The target was profilin, a small actin-binding protein, from Entamoeba invadens.

Target sequence: MAWEQYVDSFLLGCEKGNGGAIVGYDGLVWSCFSNANFGLTQEEAKTLAKSAAGNIENLKTVDLIVGGKKFEITHVDTEKNCATAKHEDGGLSMYKTKKTLVIGFYANNNTTPEQNAEATYHCAKYMLDLDY

Starting design, a helical minibinder of 75 residues: GKEEEEKELRKQVEQQYKNNAEVYKEYGVNSADELFEKVKEMAKSEDVKKEMAKVEGDPVLFMMFIPPLVIKYLQ

Backbone model:
């Protein structure tokens, strides 16, 4: 698979207002790329990954803080191991892999929630296919 | 060239250290420079080379796997 096309077009959204992160259940940030409005910190990553580690539904019961901003859960799908949330000016999708929580987010641009969710899924599936 | 590739690796490692400083400090890595040296040591490991073959030497995907691989290497 052509990874550049996969990563740039679907996961990163390389457009202004988009970003993503890959965070281990142990709190380790594998990757974090965001626009100027968001930045995943080590503390935030550890909290998100710890919250999701056992069950994606646990995200319903905690404050979802990404880049210092609170996101509100809009949907949780236990069969697909994913969740979506929104913030005032954007949203995010989260998908569990074997070892990580994959996060894609967008803010105030042409990205739709569905596009963000699909990009996040593609990254998570790539990770799952590599046994991560 | 190689000089540009090394400059990009160092830049990415600096960002990784910034993101994960407390974790790396628990493993005895106290600066981005130290992390960079550990990443270079790790890259010579046969176990790591096998793992990196899965991503076919893709530099962007390699960067994504540096944190978990180096932590495993430090254990």
């Amino acid at each position: 698979m052509a990874w550049e096309q996969y990563v740039d077009s679907f996961l990163l959204g390389c457009e202004k207002g988009n970003g993503g992160a890959i965070v281990g259940y142990d709190g380790l940030v594998w990757s974090c790329f965001s626009n100027a409005n968001f930045g995943l910190t080590q503390e935030e990553a550890k909290t998100l990954a710890k919250s999701a580690a056992g069950n994606i539904e646990n995200l319903k019961t905690v404050d979802l803080i990404v880049g210092g901003k609170k996101f509100e859960i809009t949907h949780v799908d236990t069969e697909k191991n994913c969740a979506t949330a929104k913030h005032e000016d954007g949203g995010l999708s989260m998908y569990k892999t074997k070892k990580t929580l994959v996060i894609g987010f967008y803010a105030n641009n042409n990205t739709t929630p569905e596009q963000n969710a699909e990009a996040t899924y593609h990254c998570a599936k790539y990770m799952l296919d590599l046994d991560y | 060239g190689k000089e540009e590739e090394e400059k990009e690796l160092r830049k990415q490692v600096e960002q990784q250290y910034k993101n994960n400083a407390e974790v790396y400090k628990e493993y005895g890595v106290n600066s981005a420079d130290e992390l960079f040296e550990k990443v270079k040591e790790m890259a010579k490991s046969e176990d790591v080379k096998k793992e990196m073959a899965k991503v076919e030497g893709d530099p962007v995907l390699f960067m994504m796997f540096i944190p978990p691989l180096v932590i495993k290497y430090l254990q």

The site was a largely nonpolar patch formed by target W3, I22, L28, V29, W30, S31, Y126, L130 and Y132. The starting binder covered it with V60, L61, M64, F65, P67, P68 and I71, all in helix 4. In helix 1, Q16 and N20 hydrogen-bonded to the target backbone and N19 lay against target V29. In helix 3, E51 hydrogen-bonded to target Y132.

All structures and effects on binding were computed rather than measured. Each mutant was made from the best design so far, the incumbent, and compared with it.

## Mutant 1

With V to S at position 23 and K to E at position 54, the binder was predicted to bind more weakly, and neither replacement was kept. In helix 1, S23 lost valine's faint contact with target L28. In helix 3, E54 rested against target L130, which lysine had only grazed. Either the lost nonpolar contact or the charge reversal could have been responsible.

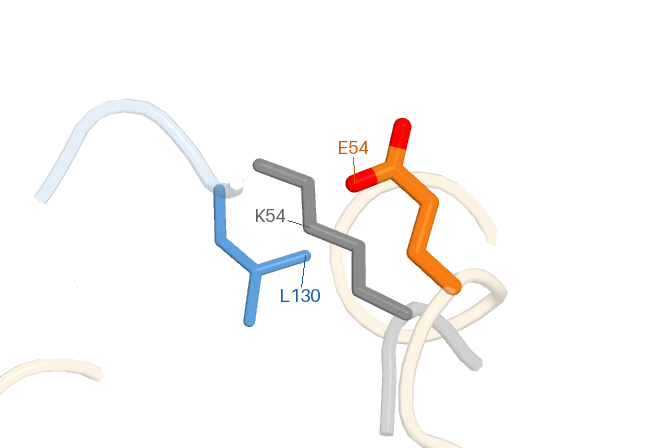
K to E at position 54 beside target L130, with the old side chain gray, the new one orange and the target blue. The close-ups each come from a single predicted structure, whose polar contacts are dashed; some don't hold up in repeat predictions, and the text doesn't count them.

## Mutant 2

Q to S at position 12 left predicted binding essentially unchanged and was not retained. In helix 1, serine touched target W3, whereas glutamine had no consistent partner, but the contact brought no evident benefit.

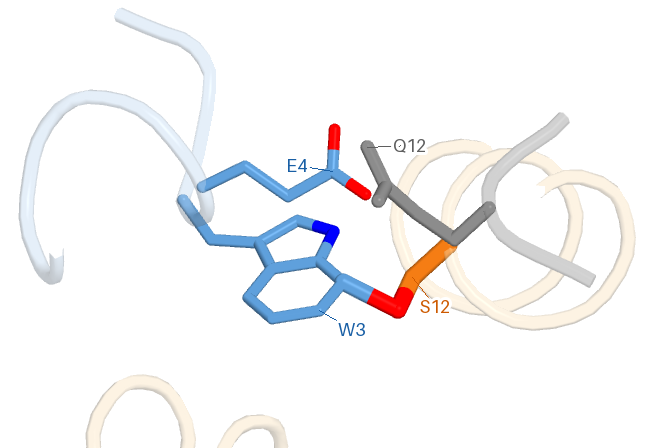
Q to S at position 12, with target W3 and E4.

## Mutant 3

N to Q at position 20 with P to M at position 68 greatly reduced predicted binding, and the incumbent remained. No reliable complex was obtained. Binder N20 had contacted target L28 and V29 and hydrogen-bonded to the V29 backbone, while P68 had sat against target L28 and W30. Longer side chains may not have fitted these close contacts.

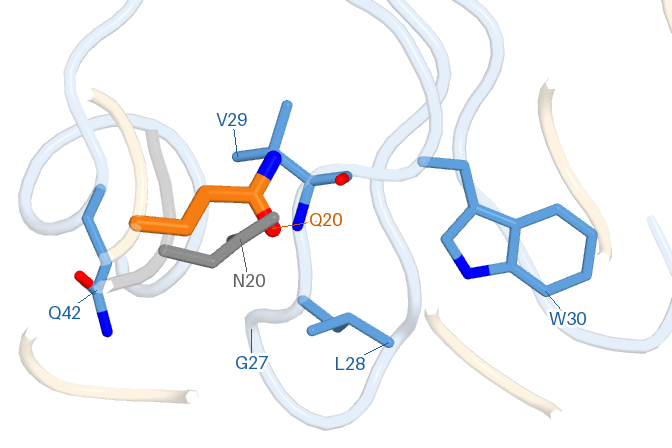
N to Q at position 20, laid onto the earlier pose, with target L28, V29 and W30.

## Mutant 4

D to Q at position 58 came out about level in the prediction and was dropped. Neither side chain at this loop position held a target contact. Binder L61 gained contacts with target F10 and L11, and binder M64 with target L11, to no apparent advantage.

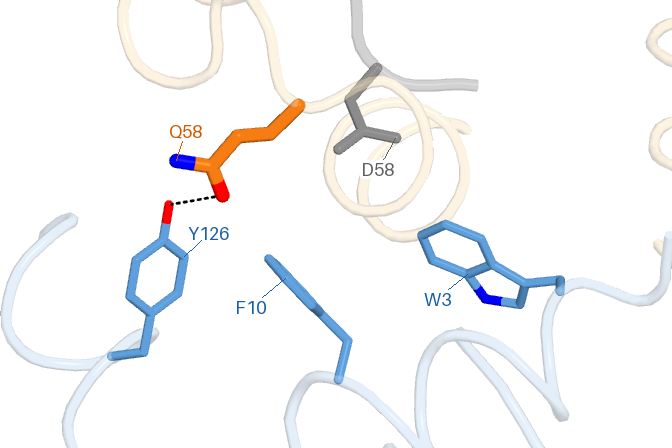
D to Q at position 58, with target W3, F10 and Y126.

## Mutant 5

P to N at position 67 and I to M at position 71 gave a mutant expected to be a much weaker binder, which was discarded. Its placement was uncertain. Both original residues had covered target L28, and the proline also met target W30. A polar amide probably suited this surface poorly, although the methionine may have contributed.

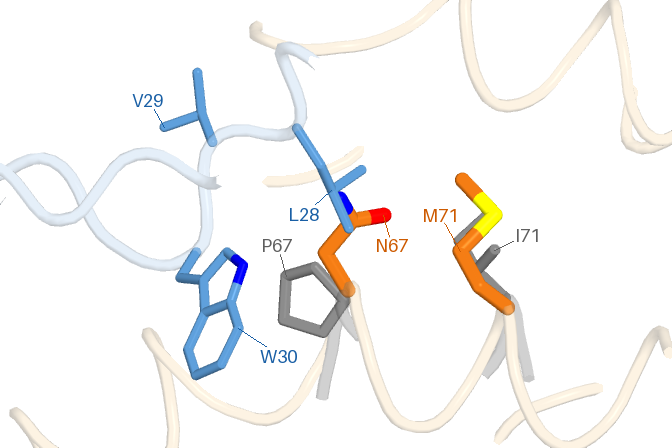
P to N at position 67 and I to M at position 71, laid onto the earlier pose, with target L28 and W30.

## Mutant 6

After N to T at position 19 and A to I at position 21, predicted binding was about the same, so the incumbent stayed. Threonine preserved the contact with target V29 and added target Q42, while position 21 remained out of contact. Binder Q16 lost its hydrogen bond to the target W30 backbone, suggesting that this bond was dispensable.

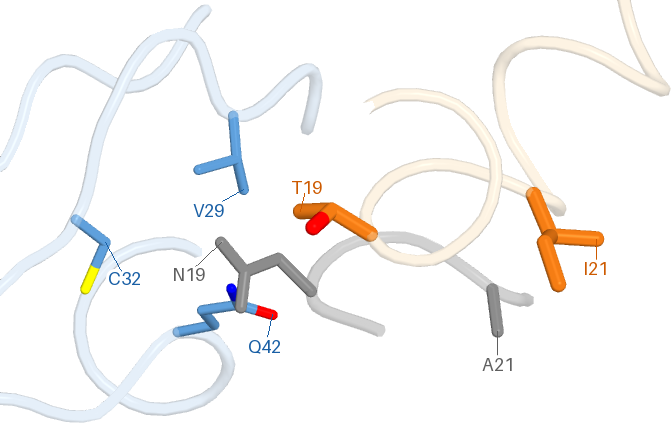
N to T at position 19 and A to I at position 21, with target V29 and Q42.

## Mutant 7

Q to W at position 16 with I to W at position 71 came out far behind in the prediction and was rejected. The complex could not be modelled with confidence. Glutamine had bonded to the target W30 backbone and isoleucine had lain on target L28, and one or both bulky indoles may have obstructed the approach.

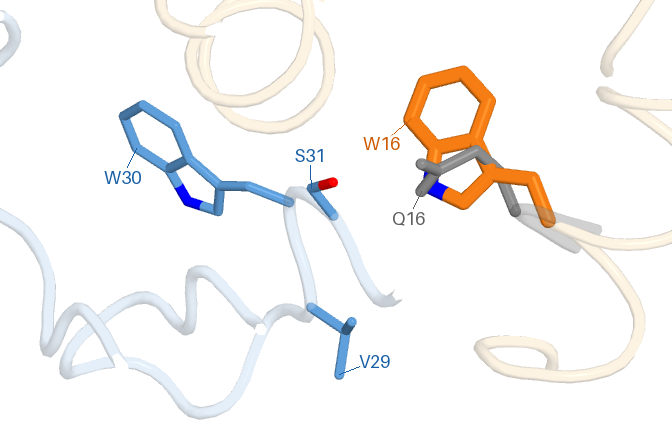
Q to W at position 16, laid onto the earlier pose, with target V29, W30 and S31.

## Mutant 8

With E to M at position 51 and K to W at position 54, the binder was predicted to bind far more weakly, and the pair was dropped. No dependable arrangement emerged. Methionine could not reproduce glutamate's hydrogen bond to target Y132, and tryptophan added bulk where lysine had brushed target L130.

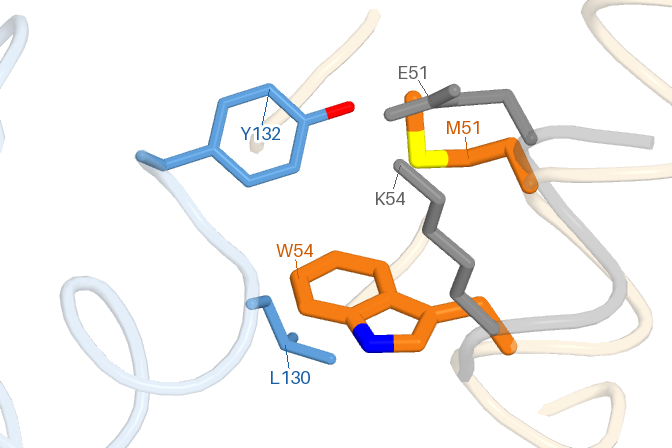
E to M at position 51 and K to W at position 54, laid onto the earlier pose, with target L130 and Y132.

## Mutant 9

V to P at position 60 and M to V at position 64 reduced predicted binding and were not kept. The binder docked differently. P60 lacked valine's contact with target W3, and V64 made a backbone hydrogen bond to target S31 in place of methionine's packing against target I22 and S31. Reduced nonpolar coverage was a plausible cause.

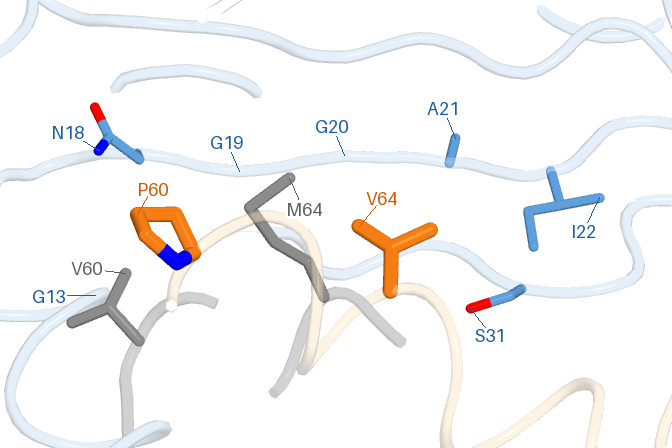
V to P at position 60 and M to V at position 64, with the old binder laid onto the new pose near target I22 and S31.

## Mutant 10

F to L at position 65 was predicted to make the binder bind more tightly, and this mutant became the incumbent. Both side chains packed against target W30 and Y132, so the contacts alone did not explain the gain. The smaller, more flexible leucine may have fitted these aromatic rings better.

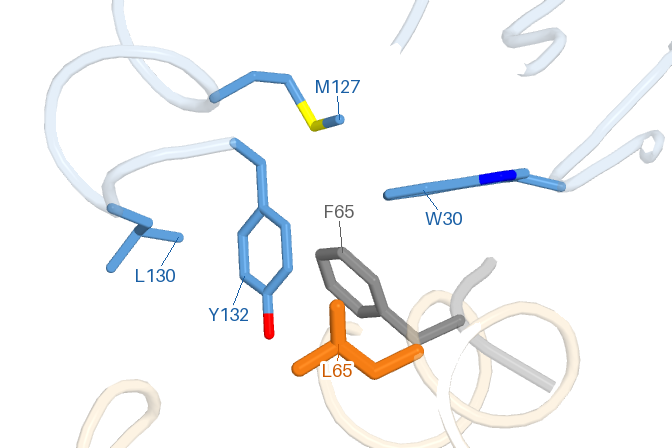
F to L at position 65, with target W30, L130 and Y132.

## Mutant 11

Q to S at position 12 with E to D at position 22 came out ahead in the prediction, and both were carried forward. S12 gave up glutamine's light contacts with target A2 and W3. D22 just reached the oppositely charged target K46, whereas glutamate had no stable partner. The binder shifted, bringing its V60 against target D8. Serine alone had been neutral before L65 was introduced, which hinted at a role for aspartate without isolating it.

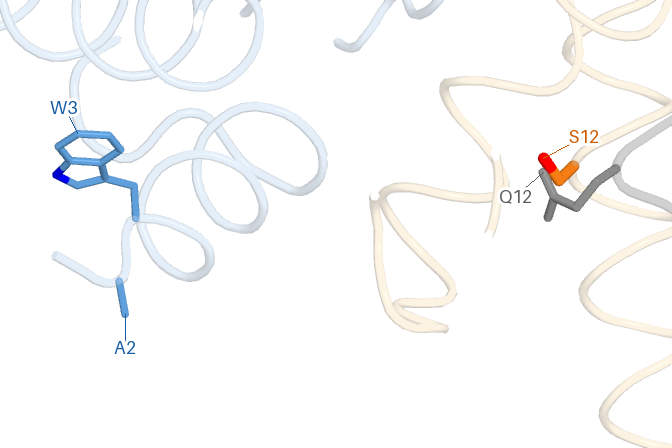
Q to S at position 12, with target A2 and W3.

## Mutant 12

E to W at position 51 and K to Y at position 54 sharply reduced predicted binding, leaving the incumbent in place. The binder had no well-defined position. As in mutant 8, the glutamate that bonded to target Y132 was removed while an aromatic ring was introduced near target L130, so the two effects remained inseparable.

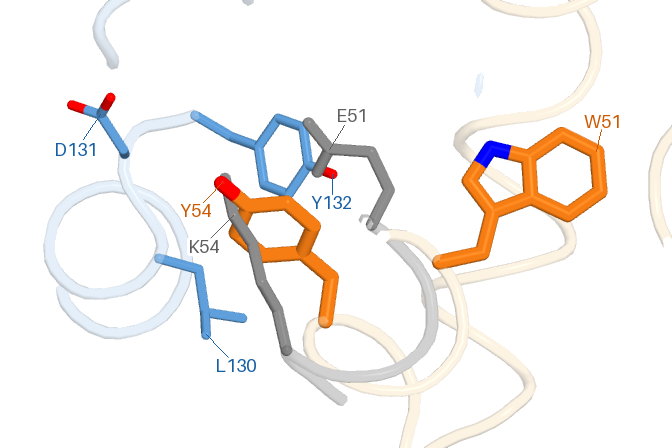
E to W at position 51 and K to Y at position 54, laid onto the earlier pose, with target L130 and Y132.

## Mutant 13

V to Y at position 55 with D to N at position 58 was expected to give a weaker binder and was not adopted. Tyrosine made fuller contact with target L130 than valine had. Asparagine removed a negative charge near target D8 and grazed target Y126. However, the binder shifted: its L61 moved from target Y126 to L130, and its V60 left target D8. This rearrangement may have outweighed the local gains, including a restored bond from binder Q16 to the target W30 backbone.

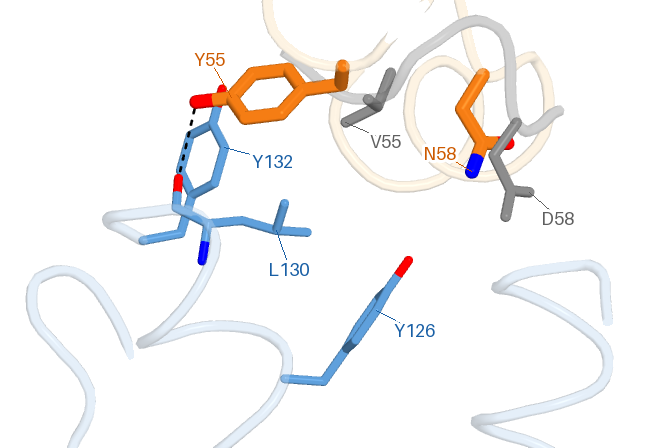
V to Y at position 55 and D to N at position 58, with the old binder laid onto the new pose near target Y126 and L130.

## Mutant 14

N to Q at position 20 and I to L at position 71 came out far behind in the prediction and were discarded. In a different docking arrangement, both residues moved from target L28 to W30, and position 20 lost its contact and backbone hydrogen bond with target V29. Together with mutant 3, this suggested that asparagine's shorter reach mattered, although glutamine was never tested alone.

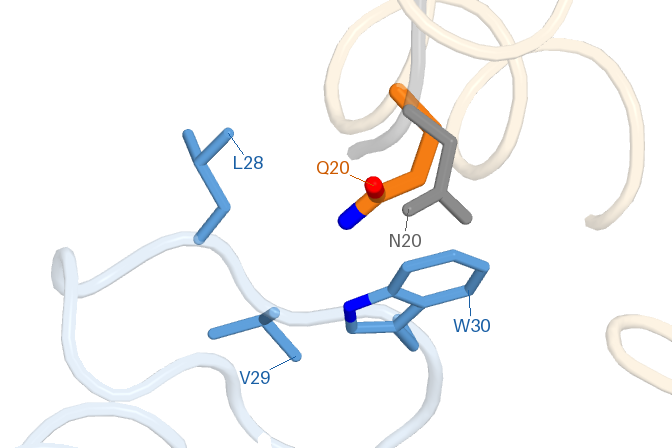
N to Q at position 20, with the old binder laid onto the new pose near target L28, V29 and W30.

## Mutant 15

With L to I at position 65 and P to A at position 67, the binder was predicted to bind more weakly, and the incumbent stood. Isoleucine still met target W30 and Y132, but alanine kept only target L28, losing proline's contact with W30. The binder shifted and its V60 left target D8. The missing ring or isoleucine's different branching could have loosened the fit.

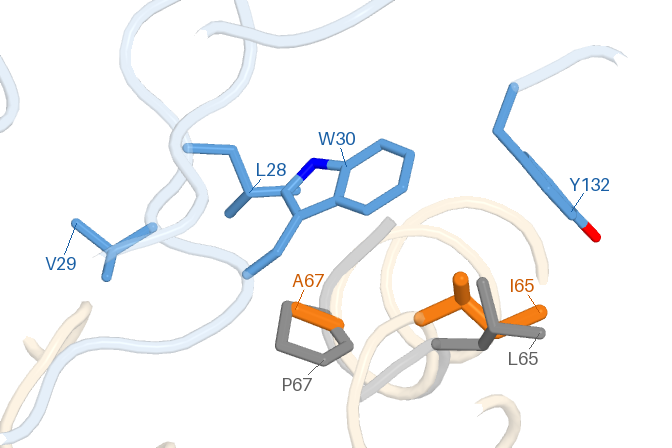
L to I at position 65 and P to A at position 67, with target L28, W30 and Y132.

## Mutant 16

Q to L at position 16 with P to L at position 67 was expected to give a far weaker binder and was rejected. No trustworthy complex resulted. Q16 had no persistent contact in the incumbent, so suspicion fell mainly on the loss of P67 from target L28 and W30. Nonpolar character alone appeared insufficient there.

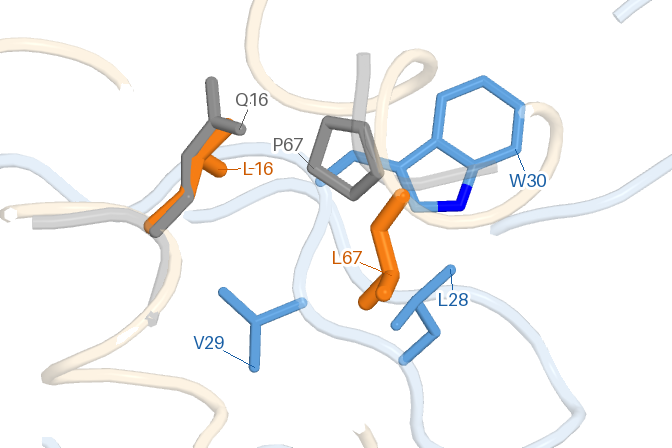
Q to L at position 16 and P to L at position 67, laid onto the earlier pose, with target L28 and W30.

## Mutant 17

K to R at position 54 and V to I at position 60 improved predicted binding, and both entered the incumbent. Where lysine had skimmed target L130, arginine hydrogen-bonded to its backbone, as suits a long side chain with several donors. Isoleucine packed against target W3 and E4 instead of valine's partners, target D8, L11 and L12. Either change could have supplied the gain.

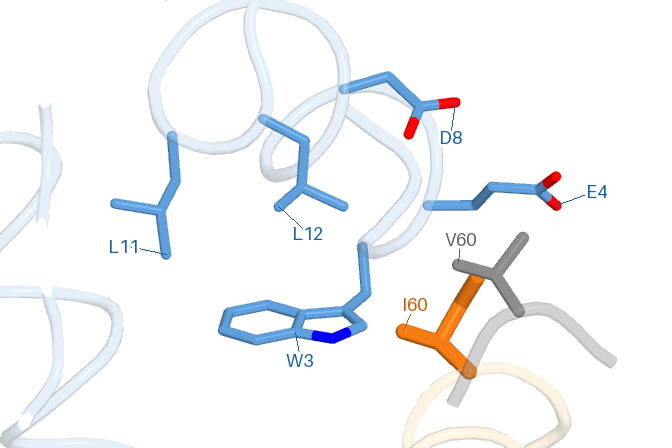
V to I at position 60, with target W3, E4, D8, L11 and L12.

## Mutant 18

E to Q at position 51 and D to Y at position 58 reduced predicted binding and were not retained. Q51 only brushed target Y132, losing glutamate's hydrogen bond. Y58 exchanged the bond that aspartate now made to target Y126 for packing against target W3 and Y126, and binder L61 also reached target W3. The added packing apparently did not compensate for the lost bonds.

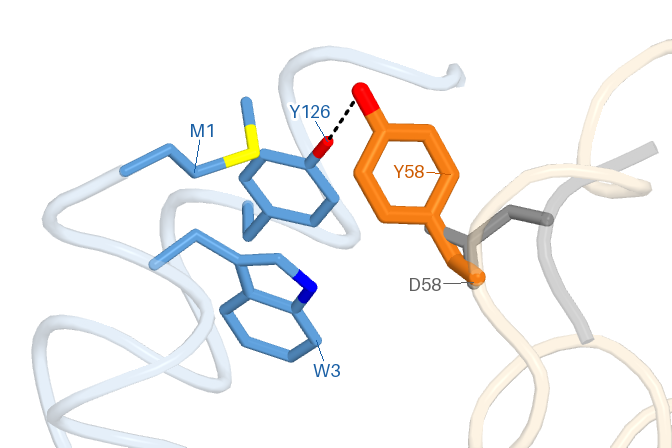
D to Y at position 58, with target W3 and Y126.

## What the predictions favored

The best design was mutant 17, carrying S12, D22, R54, I60 and L65. It was predicted to bind far more tightly than the starting design, through a confidently modelled interface.

Final sequence: GKEEEEKELRKSVEQQYKNNADVYKEYGVNSADELFEKVKEMAKSEDVKKEMARVEGDPILFMMLIPPLVIKYLQ

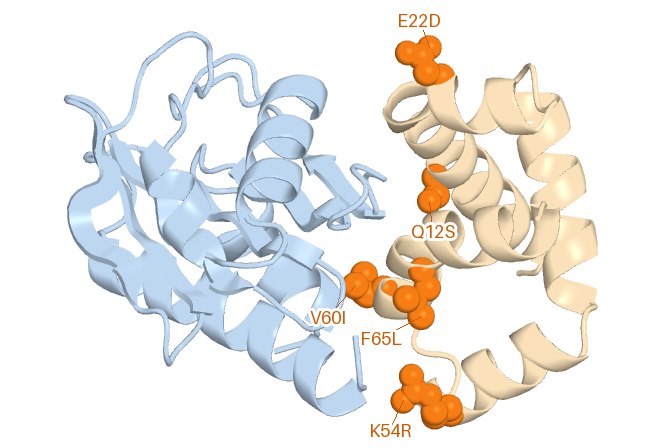
The final complex, with the target pale blue, the binder pale orange and side chains that differ from the start as orange spheres.

The predictions favored a closely fitted nonpolar face on binder helix 4. P67 and P68 covered target L28 and W30, I71 lay on L28, M64 on I22, and I60 on W3 and E4. At binder position 65, against target W30 and Y132, leucine was preferred to phenylalanine, the only gain traced to a single replacement.

Around this face, the predictions favored polar side chains placed to make hydrogen bonds: binder N20 to the target V29 backbone, E51 to Y132, R54 to the L130 backbone and D58 to Y126. Binder N19 also bonded to target Q42, although positions 19 and 58 had tolerated other polar residues in earlier backgrounds.

The changes to avoid were lengthening binder N20, removing the E51 carboxylate, replacing either proline or I71, and adding aromatic bulk at positions 16, 51, 54, 55 or 58. All reduced predicted binding, but each was tested alongside another replacement, so their individual costs remained uncertain.